The target is dihydroneopterin aldolase from Alphaproteobacteria.

Target sequence: MDDVEEMEVHQRIFLRDYEVVASIGIHEFERKNPQRIIVDVSLEISGDAQKRSAEDRIETVLDYDFLRDCIRDIVIDRHFNLQETLCAEILEICLGPEAVVGARVSTRKPDVYPDCDSVGVEMEFRKGLPEL

Starting minibinder: GEDELTLTPETSIAFYRDKKTGLFFALITVRVYAVRRNRKEVRKARLILVRVIAASSRAEIIERALELGEELLEFAMELAARLV

Folding the sequences together gives this model.
């Protein structure tokens, strides 16, 4: 019998509608004119990590301020040709802590079409547990 | 050292038209299932990448979605390999 019960994620933390200004896109006007980018992040936190650090809050939760600062650092003083590159770099930061077992990141351009809210890219990466 | 990496990609594209705007949309979904094996462990992961694009004609949205889908699949495979 190979049925190993996986722990369900007990906590999801998120950052929604976080606005940054980024130099992004392949068009010449985009290279000259940074644009608003709306970032959403959703993280799944391991239940085991929550139990082990219930008395030590610093090690159990990715700090929202830290995440906001990392995203700003990623976009400052550089240009991205592809939104996927920006989205992937945010995703990589989110997946650094061992406690994070899954992450979903979206980056959206709200100013592309006057008749829709935004268009963009979304990525989700989910870690699996090794079976023994 | 002697890592073995298996990547299983899947791409799907869904098309639709928004009657209010008249625009044609494509929803491109790339999924990559990654398995990395070595002597000590097996690591598994799933990457899902979703991109929405729009165009003013049916022919344009199809052409752009197919071209972009190939590019995003290559991107997603490289990313999944790096993250697993």
């Amino acid at each position: 019998m190979d049925d190993v019960e996986e722990m369900e994620v007990h906590q999801r933390i998120f950052l929604r509608d976080y606005e940054v200004v980024a130099s992004i896109g392949i068009h010449e006007f985009e290279r000259k004119n940074p644009q608003r980018i709306i970032v959403d992040v959703s993280l799944e936190i391991s239940g085991d990590a929550q139990k082990r650090s219930a008395e030590d809050r610093i090690e159990t939760v990715l700090d929202y301020d830290f995440l906001r600062d990392c995203i700003r650092d990623i976009v400052i003083d550089r240009h991205f040709n592809l939104q996927e590159t920006l989205c992937a770099e945010i995703l990589e930061i989110c997946l650094g802590p061992e406690a994070v077992v899954g992450a979903r990141v979206s980056t959206r351009k709200p100013d592309v079409y006057p008749d829709c809210d935004s268009v963009g890219v979304e990525m989700e990466f989910r870690k699996g547990l090794p079976e023994l | 050292g002697e890592d073995e990496l298996t990547l299983t990609p899947e791409t799907s594209i869904a098309f639709y038209r928004d009657k209010k705007t008249g625009l044609f949309f494509a929803l491109i979904t790339v999924r990559v299932y990654a398995v990395r094996r070595n002597r000590k462990e097996v690591r598994k992961a799933r990457l899902i990448l979703v991109r929405v694009i729009a165009a003013s004609s049916r022919a344009e949205i199809i052409e752009r979605a197919l071209e972009l889908g190939e590019e995003l699949l290559e991107f997603a495979m490289e990313l999944a390999a790096r993250l697993v």

All structures and binding outcomes below came from computation, and none was measured.

## Round 1: A45G

The interface after A45G, in the binder's third strand, was predicted to be more stable. A45 had rested against target F125, whereas glycine only grazed the target from F125 to G128. Removing the methyl may have let the backbones settle together more easily. This variant became the parent.

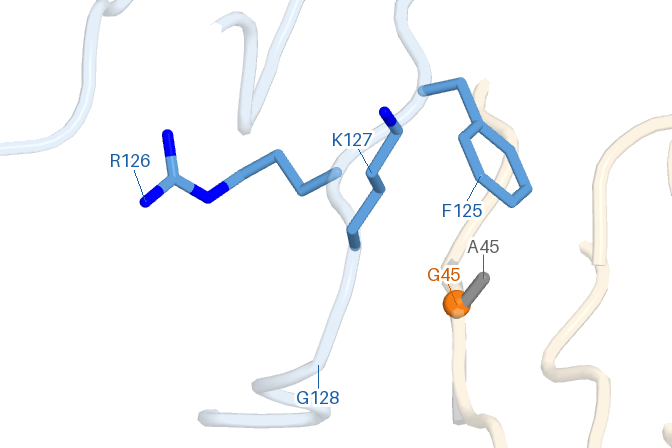
A45G beside target F125, R126, K127 and G128, with the old side chain gray, the new one orange and target residues blue. The close-ups each come from a single predicted structure, whose polar contacts are dashed; the description keeps to bonds found in a majority of the models.

## Round 2: L47V, L49I, L79M

With L47V and L49I in strand 3 and L79M in helix 1, the binder was predicted to bind far more weakly. The leucines had covered target F125 (L47), M123 (L49), and A88, E92 and M123 (L79). The variant could not be placed reliably, so its contacts offered no explanation. The parent stayed.

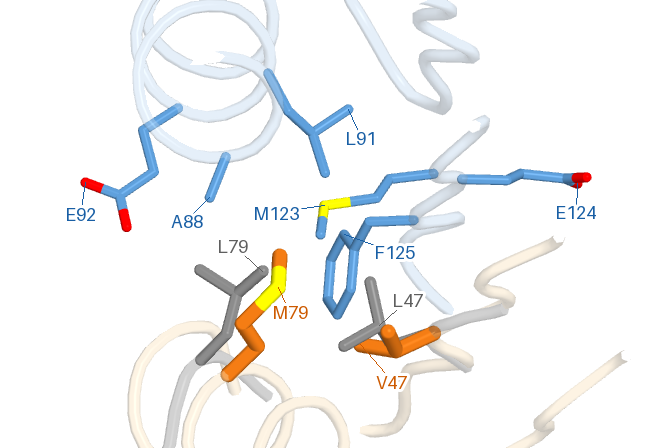
L79M and L47V near target A88, E92, M123 and F125.

## Round 3: I48T

With I48T in strand 3, predicted affinity held steady. Both residues hydrogen-bonded to target E124 through the backbone, which needs no particular side chain. Binder L23 lost contact with target Y113, and the substitution was set aside.

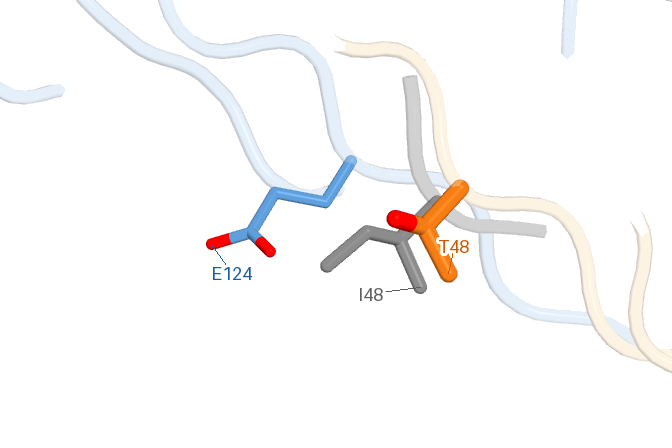
I48T next to target E124.

## Round 4: R46E, L49M, L72D

Modelling placed R46E, L49M and L72D above the parent. In strand 3, E46 gave up a salt bridge to target E124 but kept the backbone bond to target R126, no longer putting a positive charge beside it. Flexible M49 reached target E84 as well as M123. In helix 1, D72 traded packing on E84 for a seemingly unfavorable pairing of negative charges. No substitution could be credited individually, and all three were carried forward.

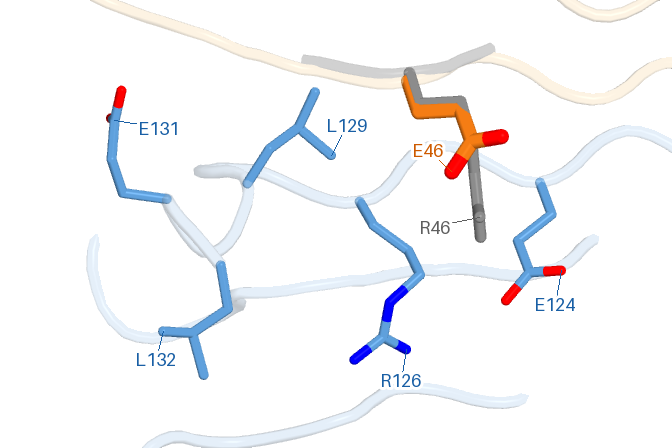
R46E near target E124, R126 and L129.

## Round 5: L47F, F75M, R82N

The modelled interface after L47F, F75M and R82N was less stable. On strand 3, F47 added target L91 and M123 to its F125 contact. In helix 1, however, M75 lost target T85 and A88, and neutral N82 lost the salt bridge to target E92. The helix losses plausibly outweighed the gain, and the parent was retained.

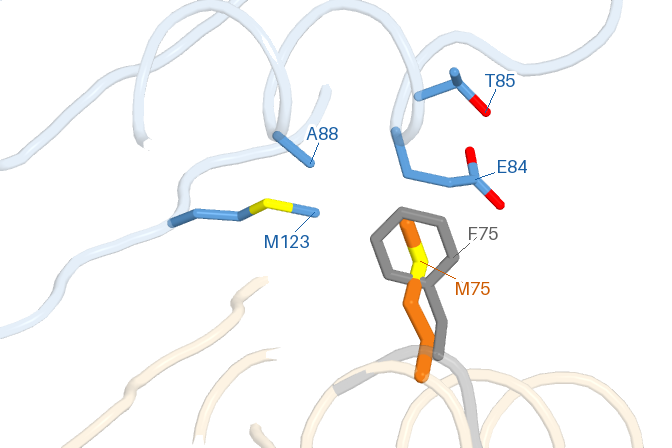
F75M facing target E84, T85, A88 and M123.

## Round 6: K44A, I48T

The binder carrying K44A and I48T, both in strand 3, was predicted to bind more strongly. A44 kept the backbone bond to target G128 and added nonpolar contact with L129, while T48 kept its bond to target E124. Since I48T alone had been neutral in an earlier parent, K44A was the likelier cause. Both joined the parent.

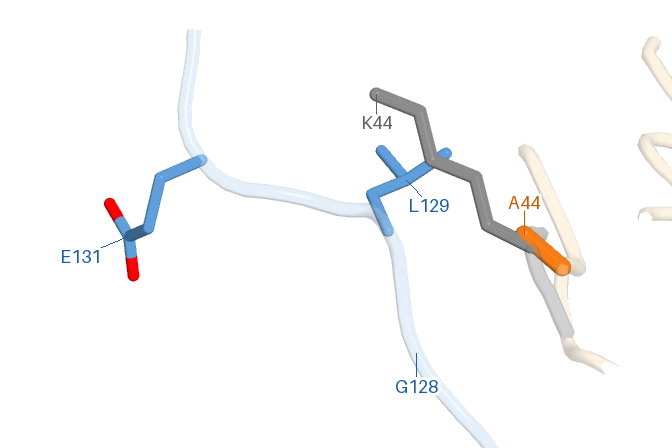
K44A beside target G128 and L129.

## Round 7: L79F, L83V

With L79F and L83V in helix 1, computed affinity was about unchanged. The larger F79 reached target L91, L95 and M123 in addition to A88 and E92. V83 still touched target E92, L95 and F125. The extra contacts brought no evident benefit, so neither was kept.

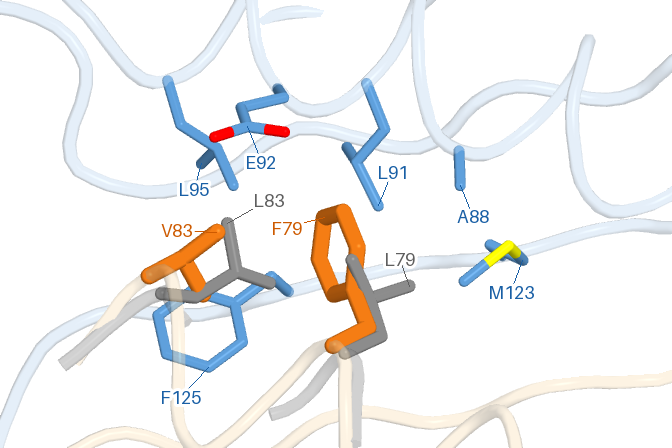
L79F and L83V against target A88, L91, E92, L95, M123 and F125.

## Round 8: A55R, R64H, F75I

A55R, R64H and F75I fell below the parent in predicted binding. Position 55, in strand 3, made no lasting contact either way. In helix 1, H64 lost arginine's salt bridge to target D117, and I75 touched only target E84, leaving T85, A88 and M123. Either loss could have been responsible, and the parent stood.

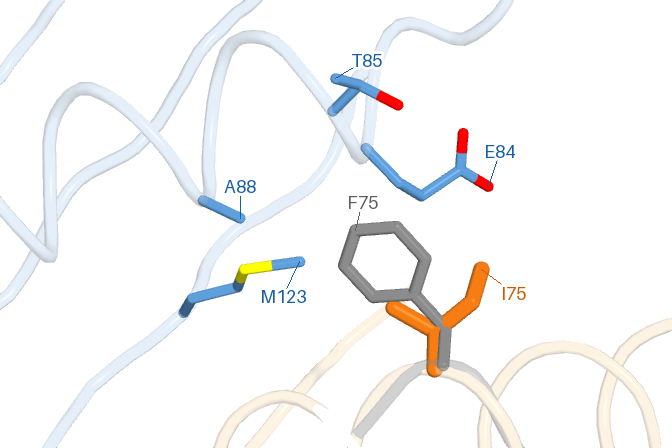
F75I near target E84, T85, A88 and M123.

## Round 9: Y33R, G45E, F75Y

After Y33R, G45E and F75Y, the predicted interface was far less stable. In strand 2, R33 replaced packing on target P130 with a hydrogen bond to its backbone. E45 pressed against target F125 and K127, and Y75 lost target T85. Given round 1, crowding at position 45 was a reasonable suspect. None was adopted.

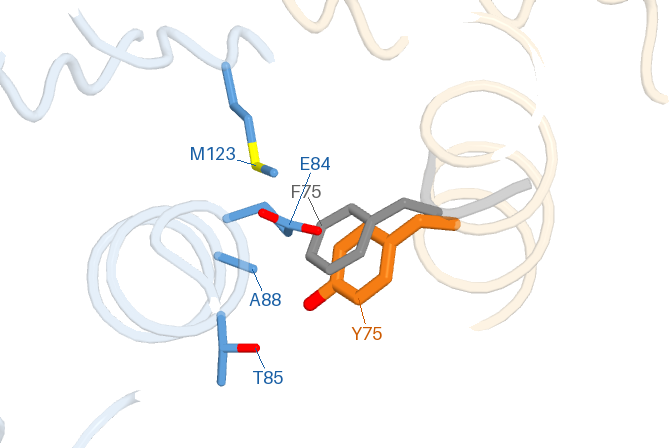
F75Y opposite target E84, T85, A88 and M123.

## Round 10: D3V, Y33T, A54L

The D3V, Y33T and A54L variant was expected to bind about as strongly as the parent. Loop position 3 stayed out of contact, and T33 still met target P130. In strand 3, L54 lay against target Y113, where alanine had only brushed C116. That added packing did not lift the combination, and the parent remained.

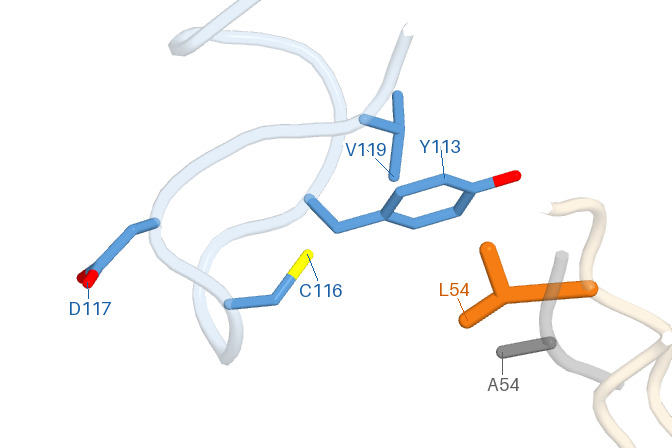
A54L near target Y113 and C116.

## Round 11: Y33T

With Y33T alone, modelled affinity again held level. This time threonine left target P130 and only skimmed L129, suggesting that the tyrosine's packing contributed little. The parent kept Y33.

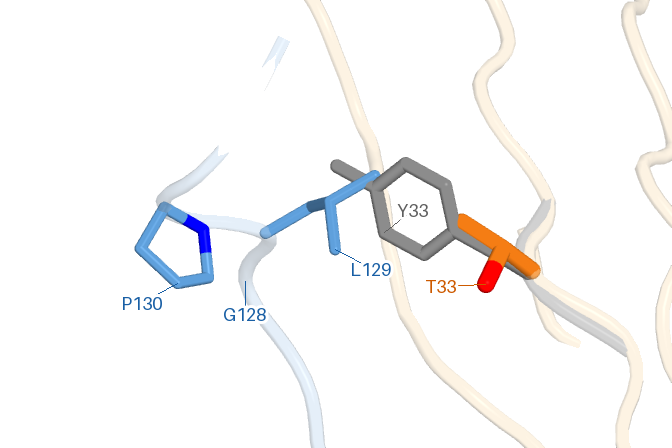
Y33T beside target L129 and P130.

## Round 12: T48Y, A55Y, L83N

Predictions put T48Y, A55Y and L83N below the parent. Y48 added side-chain contact with target E124, and Y55 found no steady partner. N83 hydrogen-bonded to target E92 and still touched F125, but lost L95. A polar amide probably suited this greasy patch less than leucine or valine. All three were dropped.

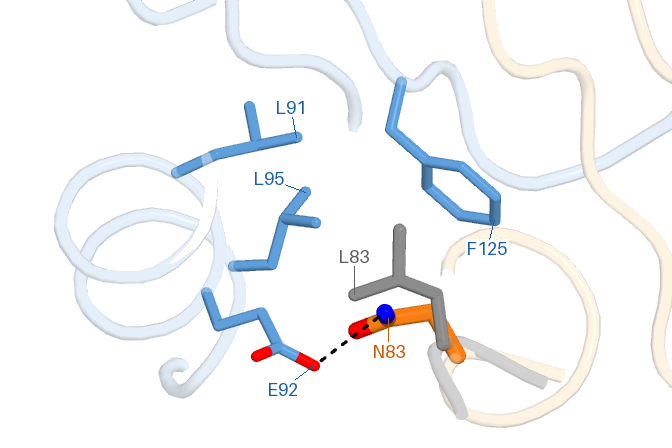
L83N among target E92, L95 and F125.

## Round 13: E46I, I53V, A54R

The interface after E46I, I53V and A54R, all in strand 3, was computed to be more stable. I46 kept the backbone bond to target R126 and laid its nonpolar side chain on L129 and P130. V53 lost only faint contacts with target D117 and S118. R54 packed on target Y113, as leucine had, and also formed a salt bridge with D115. Either I46 or R54 could explain the gain, and the trio became part of the parent.

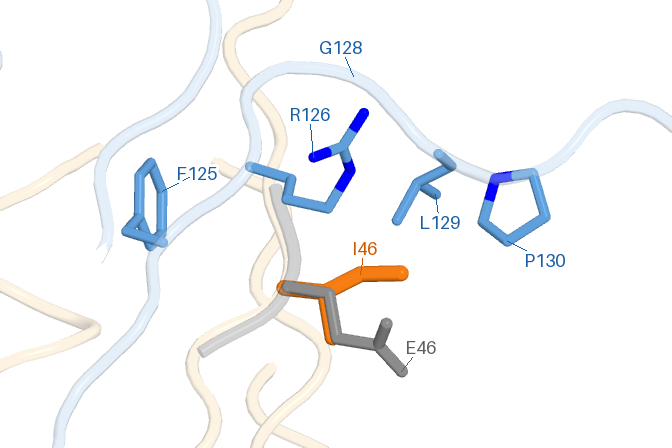
E46I alongside target R126, L129 and P130.

## Round 14: G45E, R54F, F75V

With G45E, R54F and F75V, the binder was predicted to bind much more weakly. No trustworthy bound arrangement emerged, so the new contacts were unknown. Phenylalanine could not supply R54's charge for target D115, valine was much smaller than F75, and E45 had also featured in round 9's steep drop. The parent was unchanged.

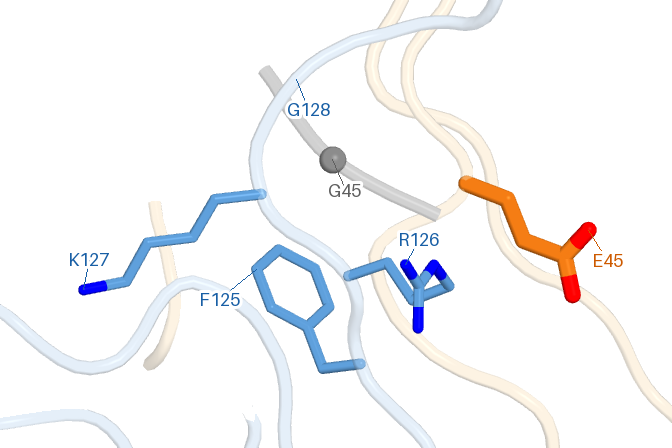
G45E, overlaid on the parent's pose, near target F125, R126, K127 and G128.

## Round 15: V35T, V52A, F75Y

With V35T, V52A and F75Y introduced, predicted affinity fell. Positions 35 (strand 2) and 52 (strand 3) kept their marginal contacts with target L129 and G120, respectively. Y75 again lost target T85, hinting that the added hydroxyl fitted poorly, though the valine substitutions may also have mattered. The variant was discarded.

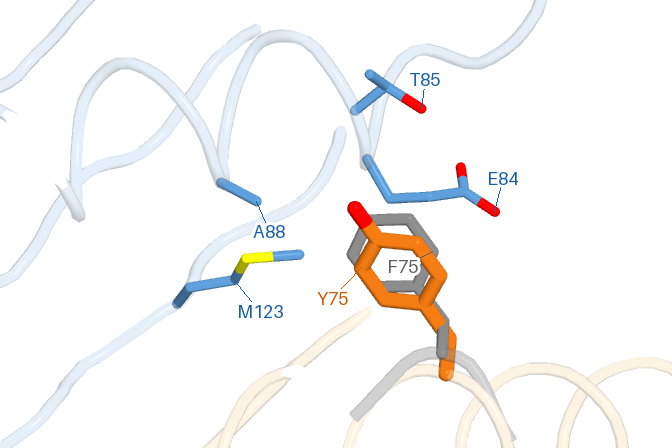
F75Y by target E84, T85, A88 and M123.

## Round 16: D72Y, F75T, R82K

The model placed D72Y, F75T and R82K, all in helix 1, far below the parent. Y72 packed on and hydrogen-bonded to target E84, and K82 preserved the salt bridge to target E92. Small, polar T75 lost all of phenylalanine's steady contacts, while binder M49 slipped off target E84 and V121. Emptying that site was the likeliest cause. Nothing was carried forward.

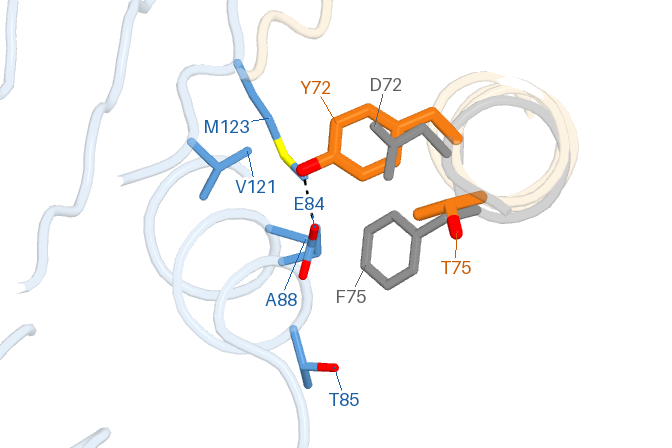
F75T and D72Y near target E84, T85, A88 and M123.

## Round 17: T48R, M49I, R54I

The predicted interface after T48R, M49I and R54I was less stable. R48 gained salt bridges to target E122 and E124 but sat near the positive R104. Branched I49 held target M123 while losing E84 and V121. I54 kept target Y113 without the D115 salt bridge. The new charge pairs apparently did not cover these costs, and the parent stayed.

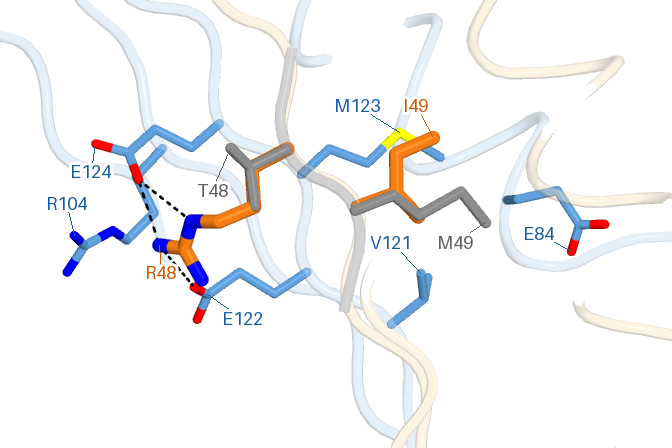
T48R and M49I facing target E84, R104, V121, E122, M123 and E124.

## What this target wants

The best design came from round 13 and was predicted to bind far better than the start. It carried K44A, A45G, R46I, I48T, L49M, I53V, A54R and L72D.

Final sequence: GEDELTLTPETSIAFYRDKKTGLFFALITVRVYAVRRNRKEVRAGILTMVRVVRASSRAEIIERALELGEEDLEFAMELAARLV

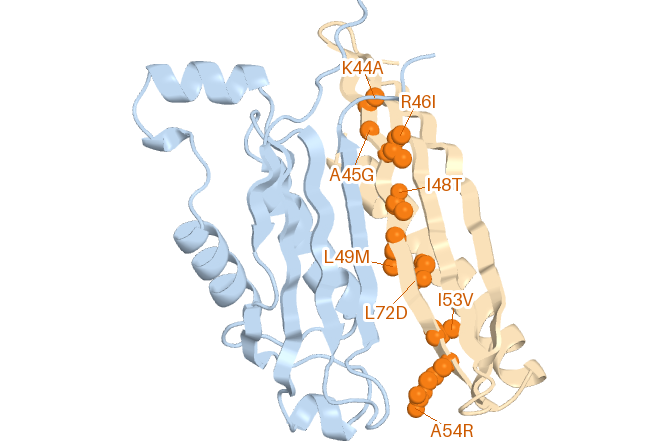
The final complex, with the target pale blue, the binder pale orange and side chains that differ from the start as orange spheres.

The predictions favored a binder strand paired with the target's backbone, with positions 44, 46, 48 and 50 bonding to target G128, R126, E124 and E122. Along that strand they favored glycine at 45, nonpolar residues at 44 and 46 for target L129, leucine at 47 for F125, and methionine at 49 for V121 and M123. Binder arginines at 51, 54 and 82 complemented target E84, D115 and E92.

On the helix, they favored phenylalanine at 75, spanning target E84, T85, A88 and M123, with hydrophobic residues at 79 and 83 toward target A88, L95 and F125. Every variant that replaced F75 fared worse, although each had other substitutions too. With the same caveat, the predictions argued against glutamate at 45, isoleucine at 49 and asparagine at 83.